# A minibinder for the RsbRD N-terminal domain

The starting design is a 70-residue helical minibinder that lays its second helix along the target, the N-terminal domain of the bacterial RsbT co-antagonist protein RsbRD. All structures and outcomes here come from computation, and none has been measured.

Target: MVSQRLIDLVERSGEELTNRLVKDLLAREETRHLRELRHNRLYAQVYDVYNMLNSWLNSAMTKGKIVEHYVEMGREKYNEGIPLSEVIMTLMLIKRHLWLFAIEKKVFEPERNVENVLELNNRVVFFFDRIIWCVSVGYEGEQKEDTYRA

Starting design: MKELLKKLTLDEAERLENATYRGLDEAEDMLYFHPNISKKARKYYKKRAKNLAKFLKAVAEAVEKKEAEQ

This is the structural model for those sequences.
């Protein structure tokens, strides 16, 4: 099924996907504060999103664990001084790069039932929508805690 | 239930897998994105998610087997 082809692509190409995304992020004005992170830290965080997507798609990890992970990521990004808009843009670009890469690698061409591609897209979109929400919750929670201390 | 899955065409099994996955996704959304649901509703969705996850595994295996037969 097309979902398994995408999972397999991400497993074998996670380093290439991550390298392309990090190169793009470091070149963009919209994500300029990411240049202040160590390269290996930025790389690891992007690579982790691709791995967590696979865990989501194949149900290998409970979704509660994924939620907890990205709430914590939101707290971390606040404390690192990265604007929330740049964290969200990064997640949006990870999604876009994945689809363009899957098209480039012809993941969808063998599939004759367009409904299966639409369902896969729906699953991927829900993952990114949910983790964007989780990151925002963690970021806002950390920001609110700083306000109370002040 | 595995014998009924063997009777499905590949197209029917794929549609069943998609519907099962959507049902599972909806139940888990209630558990993780709706923290204010009642304790009774949480128990219901937890049981539903567990049952759908088992069924999804069986359907996914049936789809994989049918793909190998083509």
């Amino acid at each position: 099924m097309v979902s398994q082809r995408l999972i397999d692509l991400v497993e074998r190409s996670g380093e290439e996907l991550t390298n392309r995304l990090v190169k793009d992020l470091l070149a963009r004005e919209e994500t300029r504060h990411l240049r202040e992170l160590r390269h290996n830290r930025l790389y690891a965080q992007v690579y982790d999103v691709y791995n967590m997507l696979n865990s989501w798609l194949n149900s290998a990890m409970t979704k509660g664990k994924i939620v907890e992970h990205y709430v914590e990521m939101g707290r971390e990004k606040y404390n690192e001084g990265i604007p929330l808009s740049e964290v969200i843009m990064t997640l949006m670009l990870i999604k876009r790069h994945l689809w363009l890469f899957a098209i480039e690698k012809k993941v969808f061409e063998p599939e004759r039932n367009v409904e299966n591609v639409l369902e896969l897209n729906n699953r991927v979109v829900f993952f990114f929508d949910r983790i964007i929400w989780c990151v925002s919750v963690g970021y806002e929670g950390e920001q609110k805690e700083d306000t109370y201390r002040a | 239930m595995k014998e009924l899955l063997k009777k499905l065409t590949l197209d029917e099994a794929e549609r069943l897998e998609n519907a099962t996955y959507r049902g599972l996704d909806e139940a888990e959304d209630m558990l993780y994105f709706h923290p204010n649901i009642s304790k009774k509703a949480r128990k219901y969705y937890k049981k539903r998610a567990k049952n759908l996850a088992k069924f999804l595994k069986a359907v996914a295996e049936a789809v994989e087997k049918k793909e190998a037969e083509q």

At one end of helix 2, binder Glu14 and Asn18 hydrogen-bond to target Asn116. Further along, binder Arg22, Asp25 and Asp29 pair with target Glu119, Lys63 and Arg130, respectively, and binder Phe33 rests on target Trp133. Helix 3 reaches the target's N-terminus.

Each mutant is built on and compared with the reference, the best design so far. Edits always refer to the binder.

## Helix 2 and the target's N-terminus

Problem: What does E17Y/D25E, in helix 2, do to the starting design?

Solution: It is expected to help, and becomes the reference. Glu17 only grazed target Met1, whereas Tyr17 lays its ring against Met1 and Arg123. Glu25 keeps Asp25's contact with target Phe126 but drops the salt bridge to Lys63. Added packing may explain the gain, though neither edit is isolated.

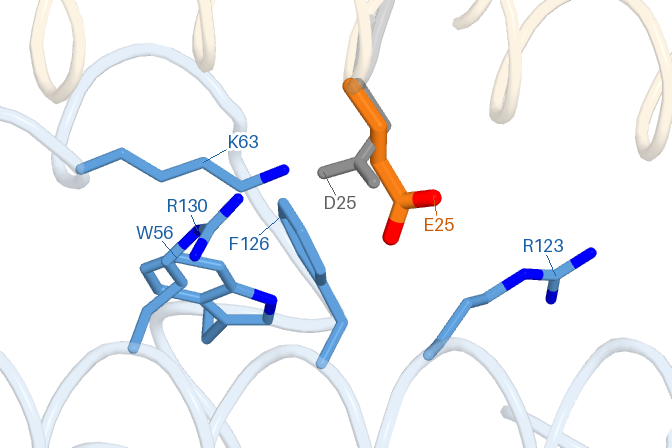
D25E near target Lys63 and Phe126, with the old side chain gray, the new one orange and target residues blue. Throughout, dashed lines are the polar contacts of just the one model drawn; the discussion ignores those that don't recur across predictions.

Problem: How does L24Y, midway along helix 2, fare?

Solution: No real change is expected, so the reference stays. Leu24 had no stable partner and Tyr24 reaches target Ser59, apparently too small an addition to matter.

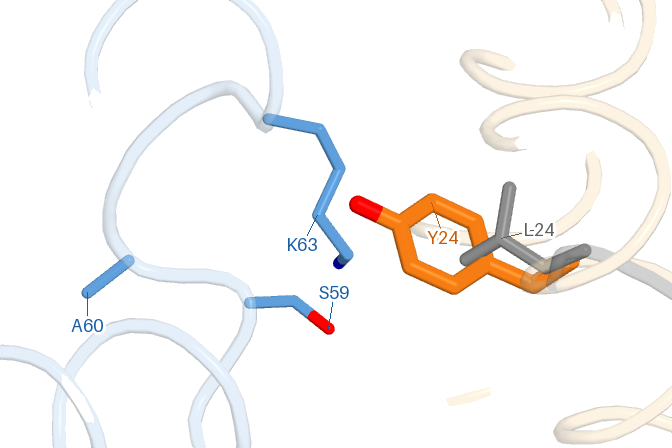
L24Y beside target Ser59 and Lys63.

Problem: What about R42K/A60K/E64M, all in helix 3?

Solution: The trio is expected to help and is carried forward. Where Ala60 hardly reached target Met1, the longer Lys60 packs against it and hydrogen-bonds to target Gln4 and Asn58. Position 42 stays clear of the target and position 64 only brushes it, making Lys60 the likeliest contributor.

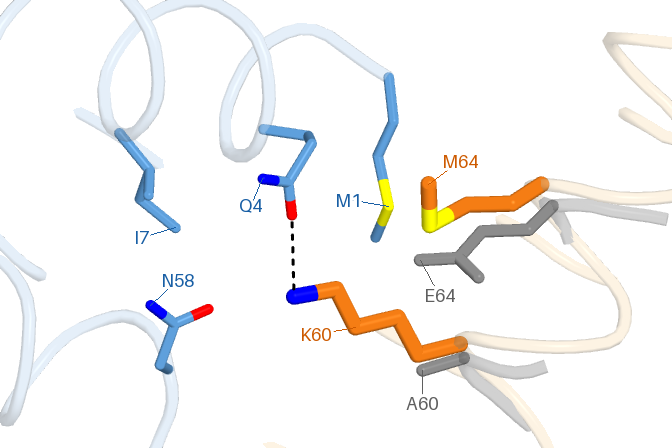
A60K/E64M with target Met1, Gln4 and Asn58.

## Along helix 2 and across to helix 3

Problem: What follows from reversing a charge early in helix 2 with E14R?

Solution: This is expected to hurt badly. In the reference, Glu14 pairs with target Arg112 and hydrogen-bonds to Asn116. The mutant has no reliable placement, so the exact cause stays open.

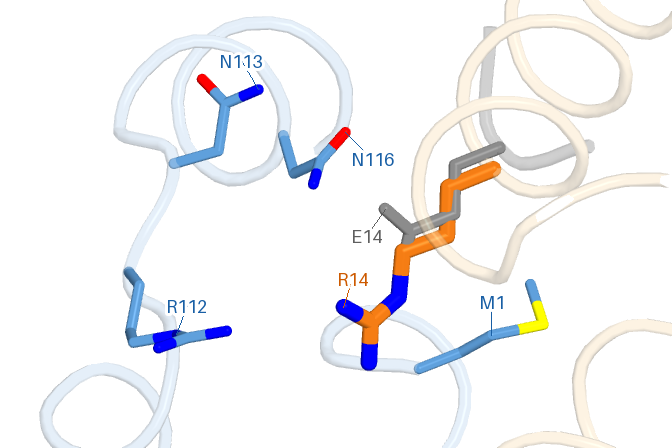
E14R near target Arg112 and Asn116.

Problem: How does Y17I/L24G/E25R compare?

Solution: It too is expected to hurt greatly, and cannot be placed with confidence. It removes the ring lying on target Met1 and Arg123, replaces the glutamate against target Phe126, and adds glycine, which tends to loosen helices. Any of these could contribute.

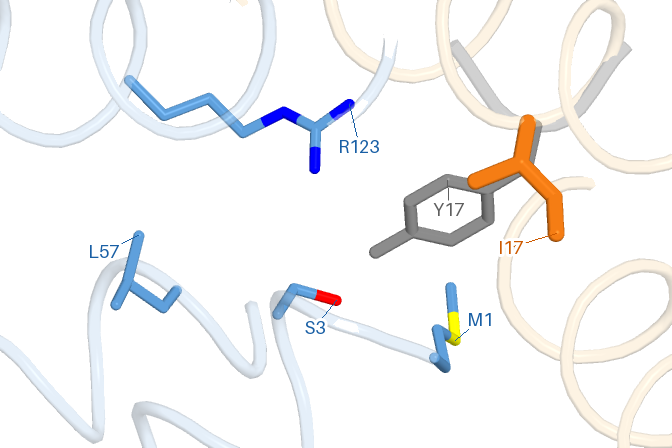
Y17I laid onto the reference pose, near target Met1 and Arg123.

Problem: What happens with E25F/M64D, one edit in each contacting helix?

Solution: Expect it to hurt a great deal. Phe25 adds target Trp56 to the existing Phe126 contact, but binder Asp29 leaves Phe126. Asp64 loses Met64's light touch on the target, and binder Lys60 lets go of target Asn58. One new aromatic contact apparently cannot offset these losses.

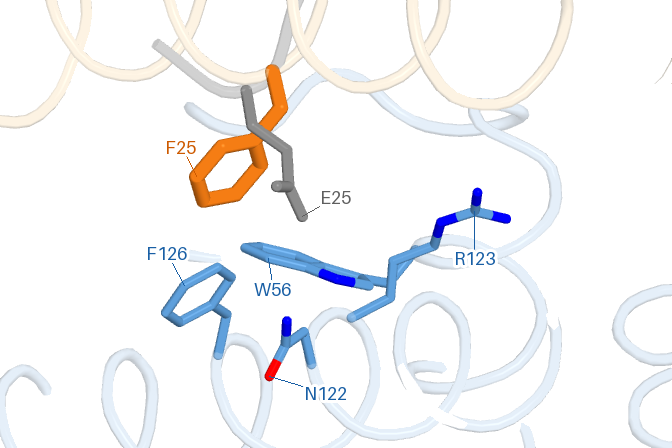
E25F beside target Trp56 and Phe126.

Problem: And E25H on its own?

Solution: Histidine is expected to hurt. Like Glu25 it touches target Phe126, and it adds Trp56 packing and a hydrogen bond to Lys63. Yet binder Asp29 again loses Phe126, so the contacts alone do not clearly explain the decline.

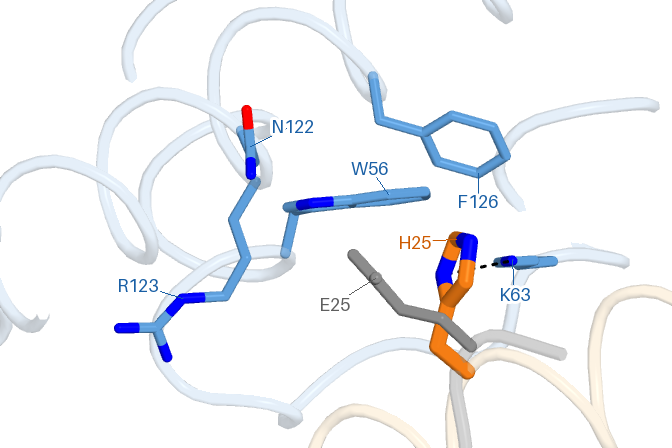
E25H among target Trp56, Lys63 and Phe126.

Problem: What comes of Y17E/K60A, which restores two starting residues?

Solution: The reversal is expected to hurt severely. Glu17 only skims target Met1 and Arg123, where the tyrosine packed, and Ala60 keeps none of the lysine's contacts. Together they suggest that covering the target's N-terminus matters.

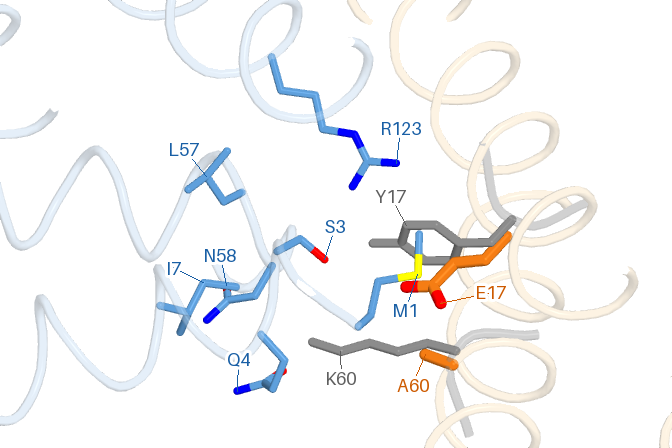
Y17E/K60A around target Met1, Gln4, Asn58 and Arg123.

Problem: How does N18T/Y32F, at two distant points of helix 2, turn out?

Solution: It is expected to hurt heavily. The shorter Thr18 still touches target Glu119 but lacks Asn18's hydrogen bonds to Asn116 and Arg123. Phe32 packs on target Lys63 and Gly64 as the tyrosine did, so suspicion falls mainly on position 18.

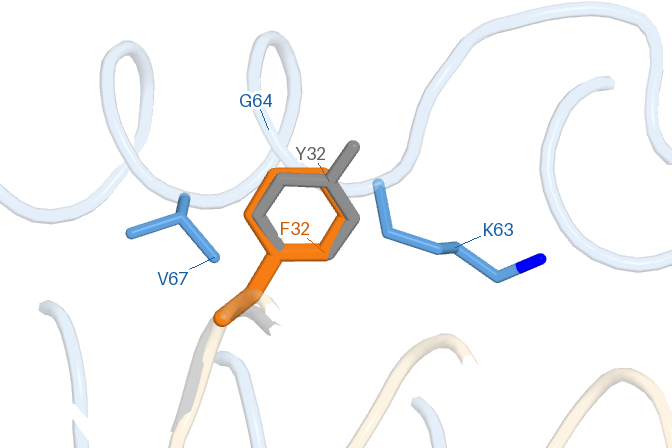
Y32F against target Lys63, Gly64 and Val67.

## The middle of helix 2 and its flanks

Problem: What does removing two acids with E25A/E28Q do?

Solution: The pair is expected to hurt. Ala25 falls short of target Phe126, and binder Asp29 loses that contact too. Neutral Gln28 stays against target Lys63 without the salt bridge. Thinner packing on Phe126 is a plausible cause.

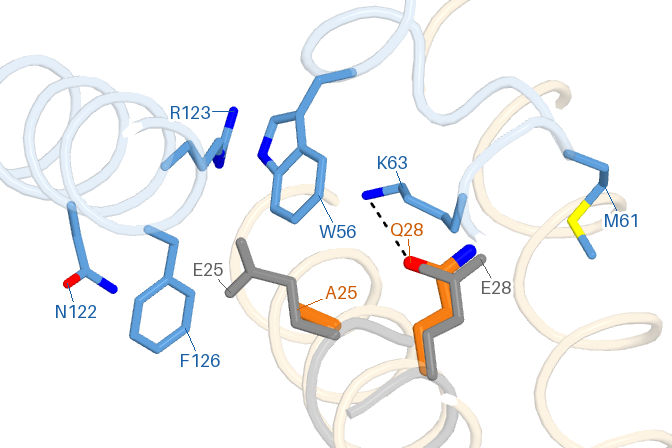
E25A/E28Q near target Lys63 and Phe126.

Problem: What about L24Y/E28M, one helical turn apart?

Solution: This mutant is expected to help, and takes over as the reference. Leu24 merely grazed target Ser59, while Tyr24 packs on both Ser59 and Trp56. Met28 trades the salt bridge with target Lys63 for contact with Trp56, which binder Tyr21 and Glu25 now also pack against. Since L24Y alone made little difference earlier, the gain may need the flexible, nonpolar methionine to complete this cluster.

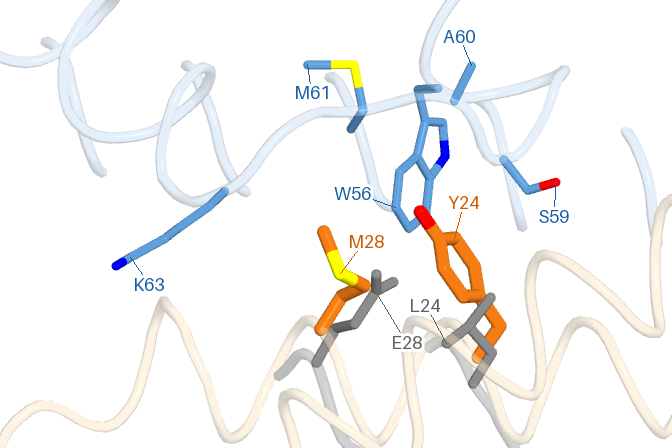
L24Y/E28M around target Trp56, Ser59 and Lys63.

Problem: How do the charge changes in E14K/K46E/A53E play out?

Solution: They are expected neither to help nor to hurt, and are not kept. Lys14 gives up the salt bridge to target Arg112 but forms one with Glu111, formerly a like-charged neighbour. Glu46 ends a like-charge approach to target Lys63, and Glu53, like Ala53, only brushes the target. In this company, position 14 tolerates a positive charge.

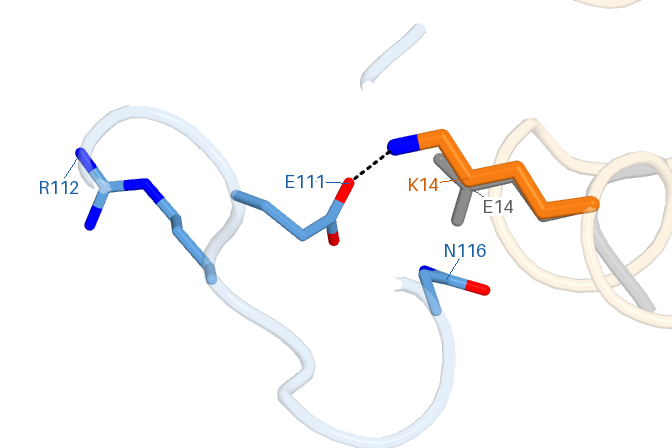
E14K among target Glu111, Arg112 and Asn116.

Problem: What does E25R do by itself?

Solution: Arginine is expected to hurt sharply. It keeps Glu25's contacts with target Trp56 and Phe126 and adds a hydrogen bond to the Trp56 backbone. However, binder Tyr21, Tyr24 and Met28 all lose Trp56, suggesting that the long side chain disrupts the cluster.

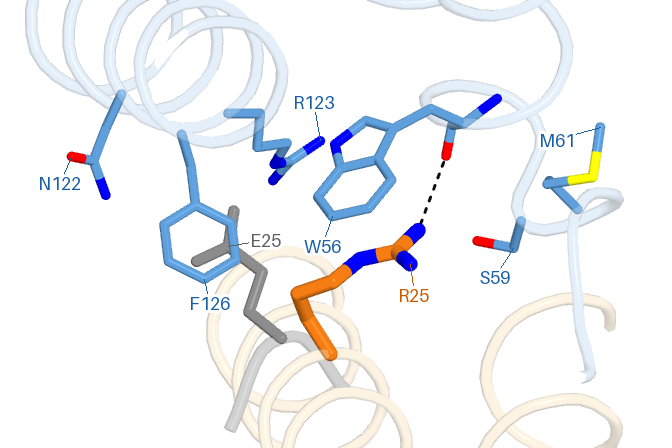
E25R beside target Trp56 and Phe126.

Problem: Where does E25D/A53Q stand?

Solution: It is expected to hurt. Although Gln53 gains a hydrogen bond to the backbone of target Ser59, Asp25 scarcely reaches target Trp56 and Phe126, and binder Tyr21 and Tyr24 slip off Trp56. Aspartate has glutamate's charge but probably lacks the reach.

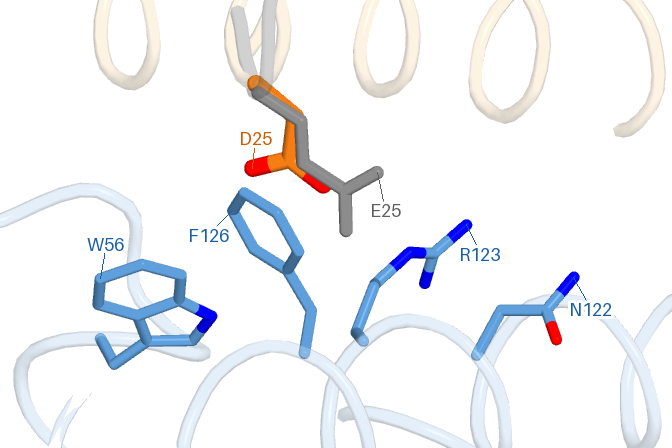
D25, from the edit E25D, near target Trp56, Arg123 and Phe126.

## Facing target Arg123 and Trp56

Problem: What is the effect of D11E/Y21I, both in helix 2?

Solution: Together they are expected to hurt considerably. Glu11 preserves the salt bridge to target Arg112. Ile21 keeps target Arg123 but loses the tyrosine's packing and backbone hydrogen bond with Trp56, while binder Asn18 loses its bond to Arg123. The missing ring is the likelier cause.

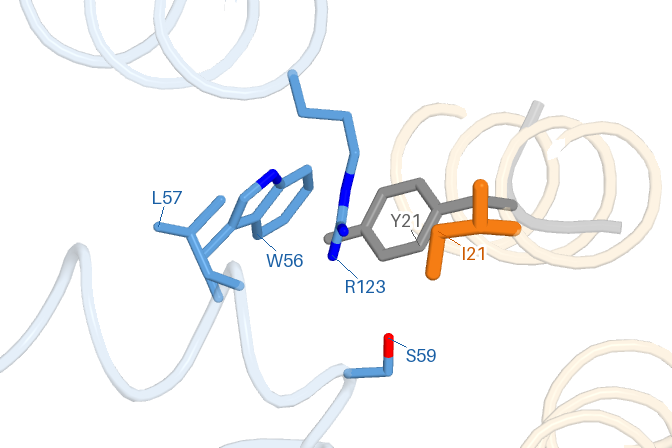
Y21I near target Trp56 and Arg123.

Problem: How about N18K?

Solution: This single edit is expected to hurt badly, leaving no dependable pose. Asparagine's amide can both donate and accept hydrogen bonds, which suits target Asn116 and Arg123. Lysine only donates and, like threonine earlier, probably cannot serve both.

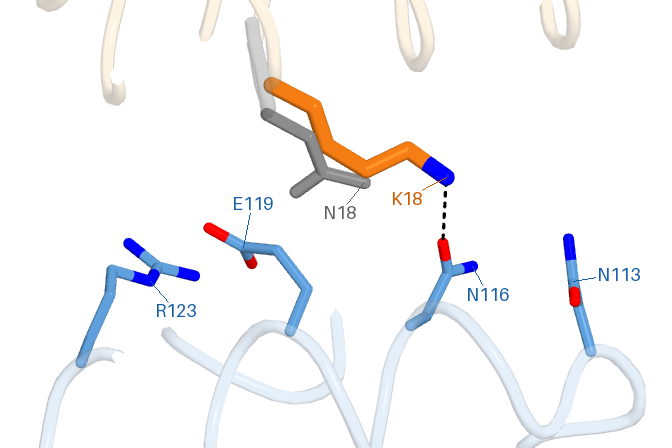
N18K among target Asn116, Glu119 and Arg123.

Problem: What does exchanging rings with Y21W do?

Solution: Tryptophan is expected to help, and this mutant becomes the reference. It gives up the tyrosine's hydrogen bond to the target Trp56 backbone, but keeps the packing on Trp56 and Arg123 and extends it to Leu57 and Ser59. A broad ring seems worth more here than that bond.

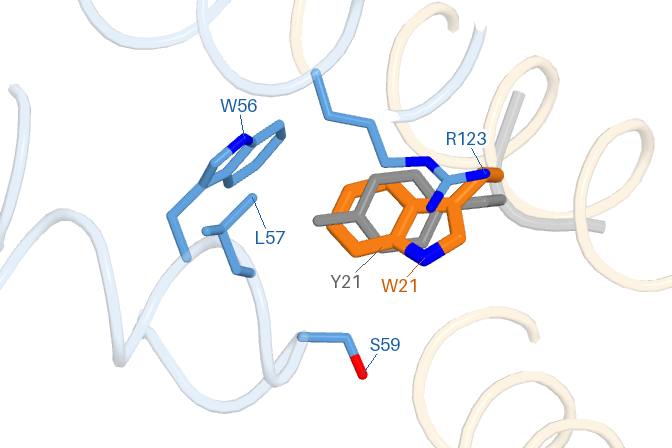
Y21W against target Trp56, Leu57, Ser59 and Arg123.

Problem: What happens with the adjacent edits Y24V/E25R?

Solution: They are expected to hurt greatly, and no trustworthy pose emerges. Tyr24 and Glu25 both lay against target Trp56. Arg25 was already unfavorable alone, so valine's share is unknown.

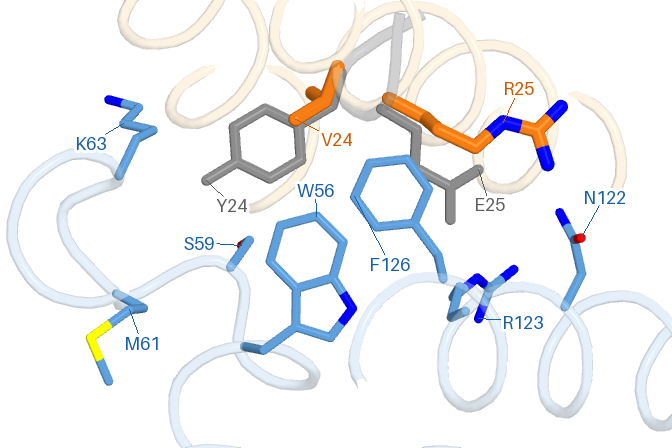
Y24V/E25R laid onto the reference pose, near target Trp56, Ser59 and Phe126.

## What the target wants

The best design carries E17Y/Y21W/L24Y/D25E/E28M/R42K/A60K/E64M. It has a confidently modelled interface and is predicted to be far better than the start.

Final design: MKELLKKLTLDEAERLYNATWRGYEEAMDMLYFHPNISKKAKKYYKKRAKNLAKFLKAVKEAVMKKEAEQ

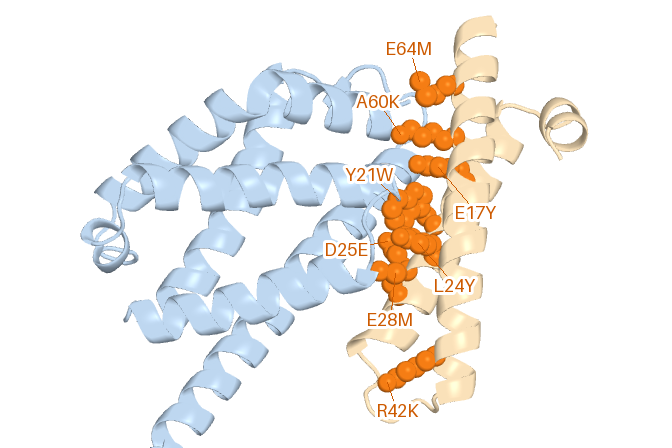
The final complex, with the target pale blue, the binder pale orange and the changed side chains as orange spheres.

The predictions favor a cluster around target Trp56: tryptophan at binder position 21, tyrosine at 24 together with methionine at 28, and glutamate at 25, which also reaches target Phe126. They favor covering the target's N-terminus with binder Tyr17 and Lys60, and keeping binder Asn18 between target Asn116 and Arg123.

Binder Asp11, Arg22 and Asp29 retain salt bridges, and binder Tyr32 and Phe33 pack at the far end, although none was tested alone. The predictions argue against arginine at 14, lysine at 18, losing the ring at 21, and replacing Glu25, above all with arginine. An added contact appears to be a poor bargain when neighbouring residues lose theirs.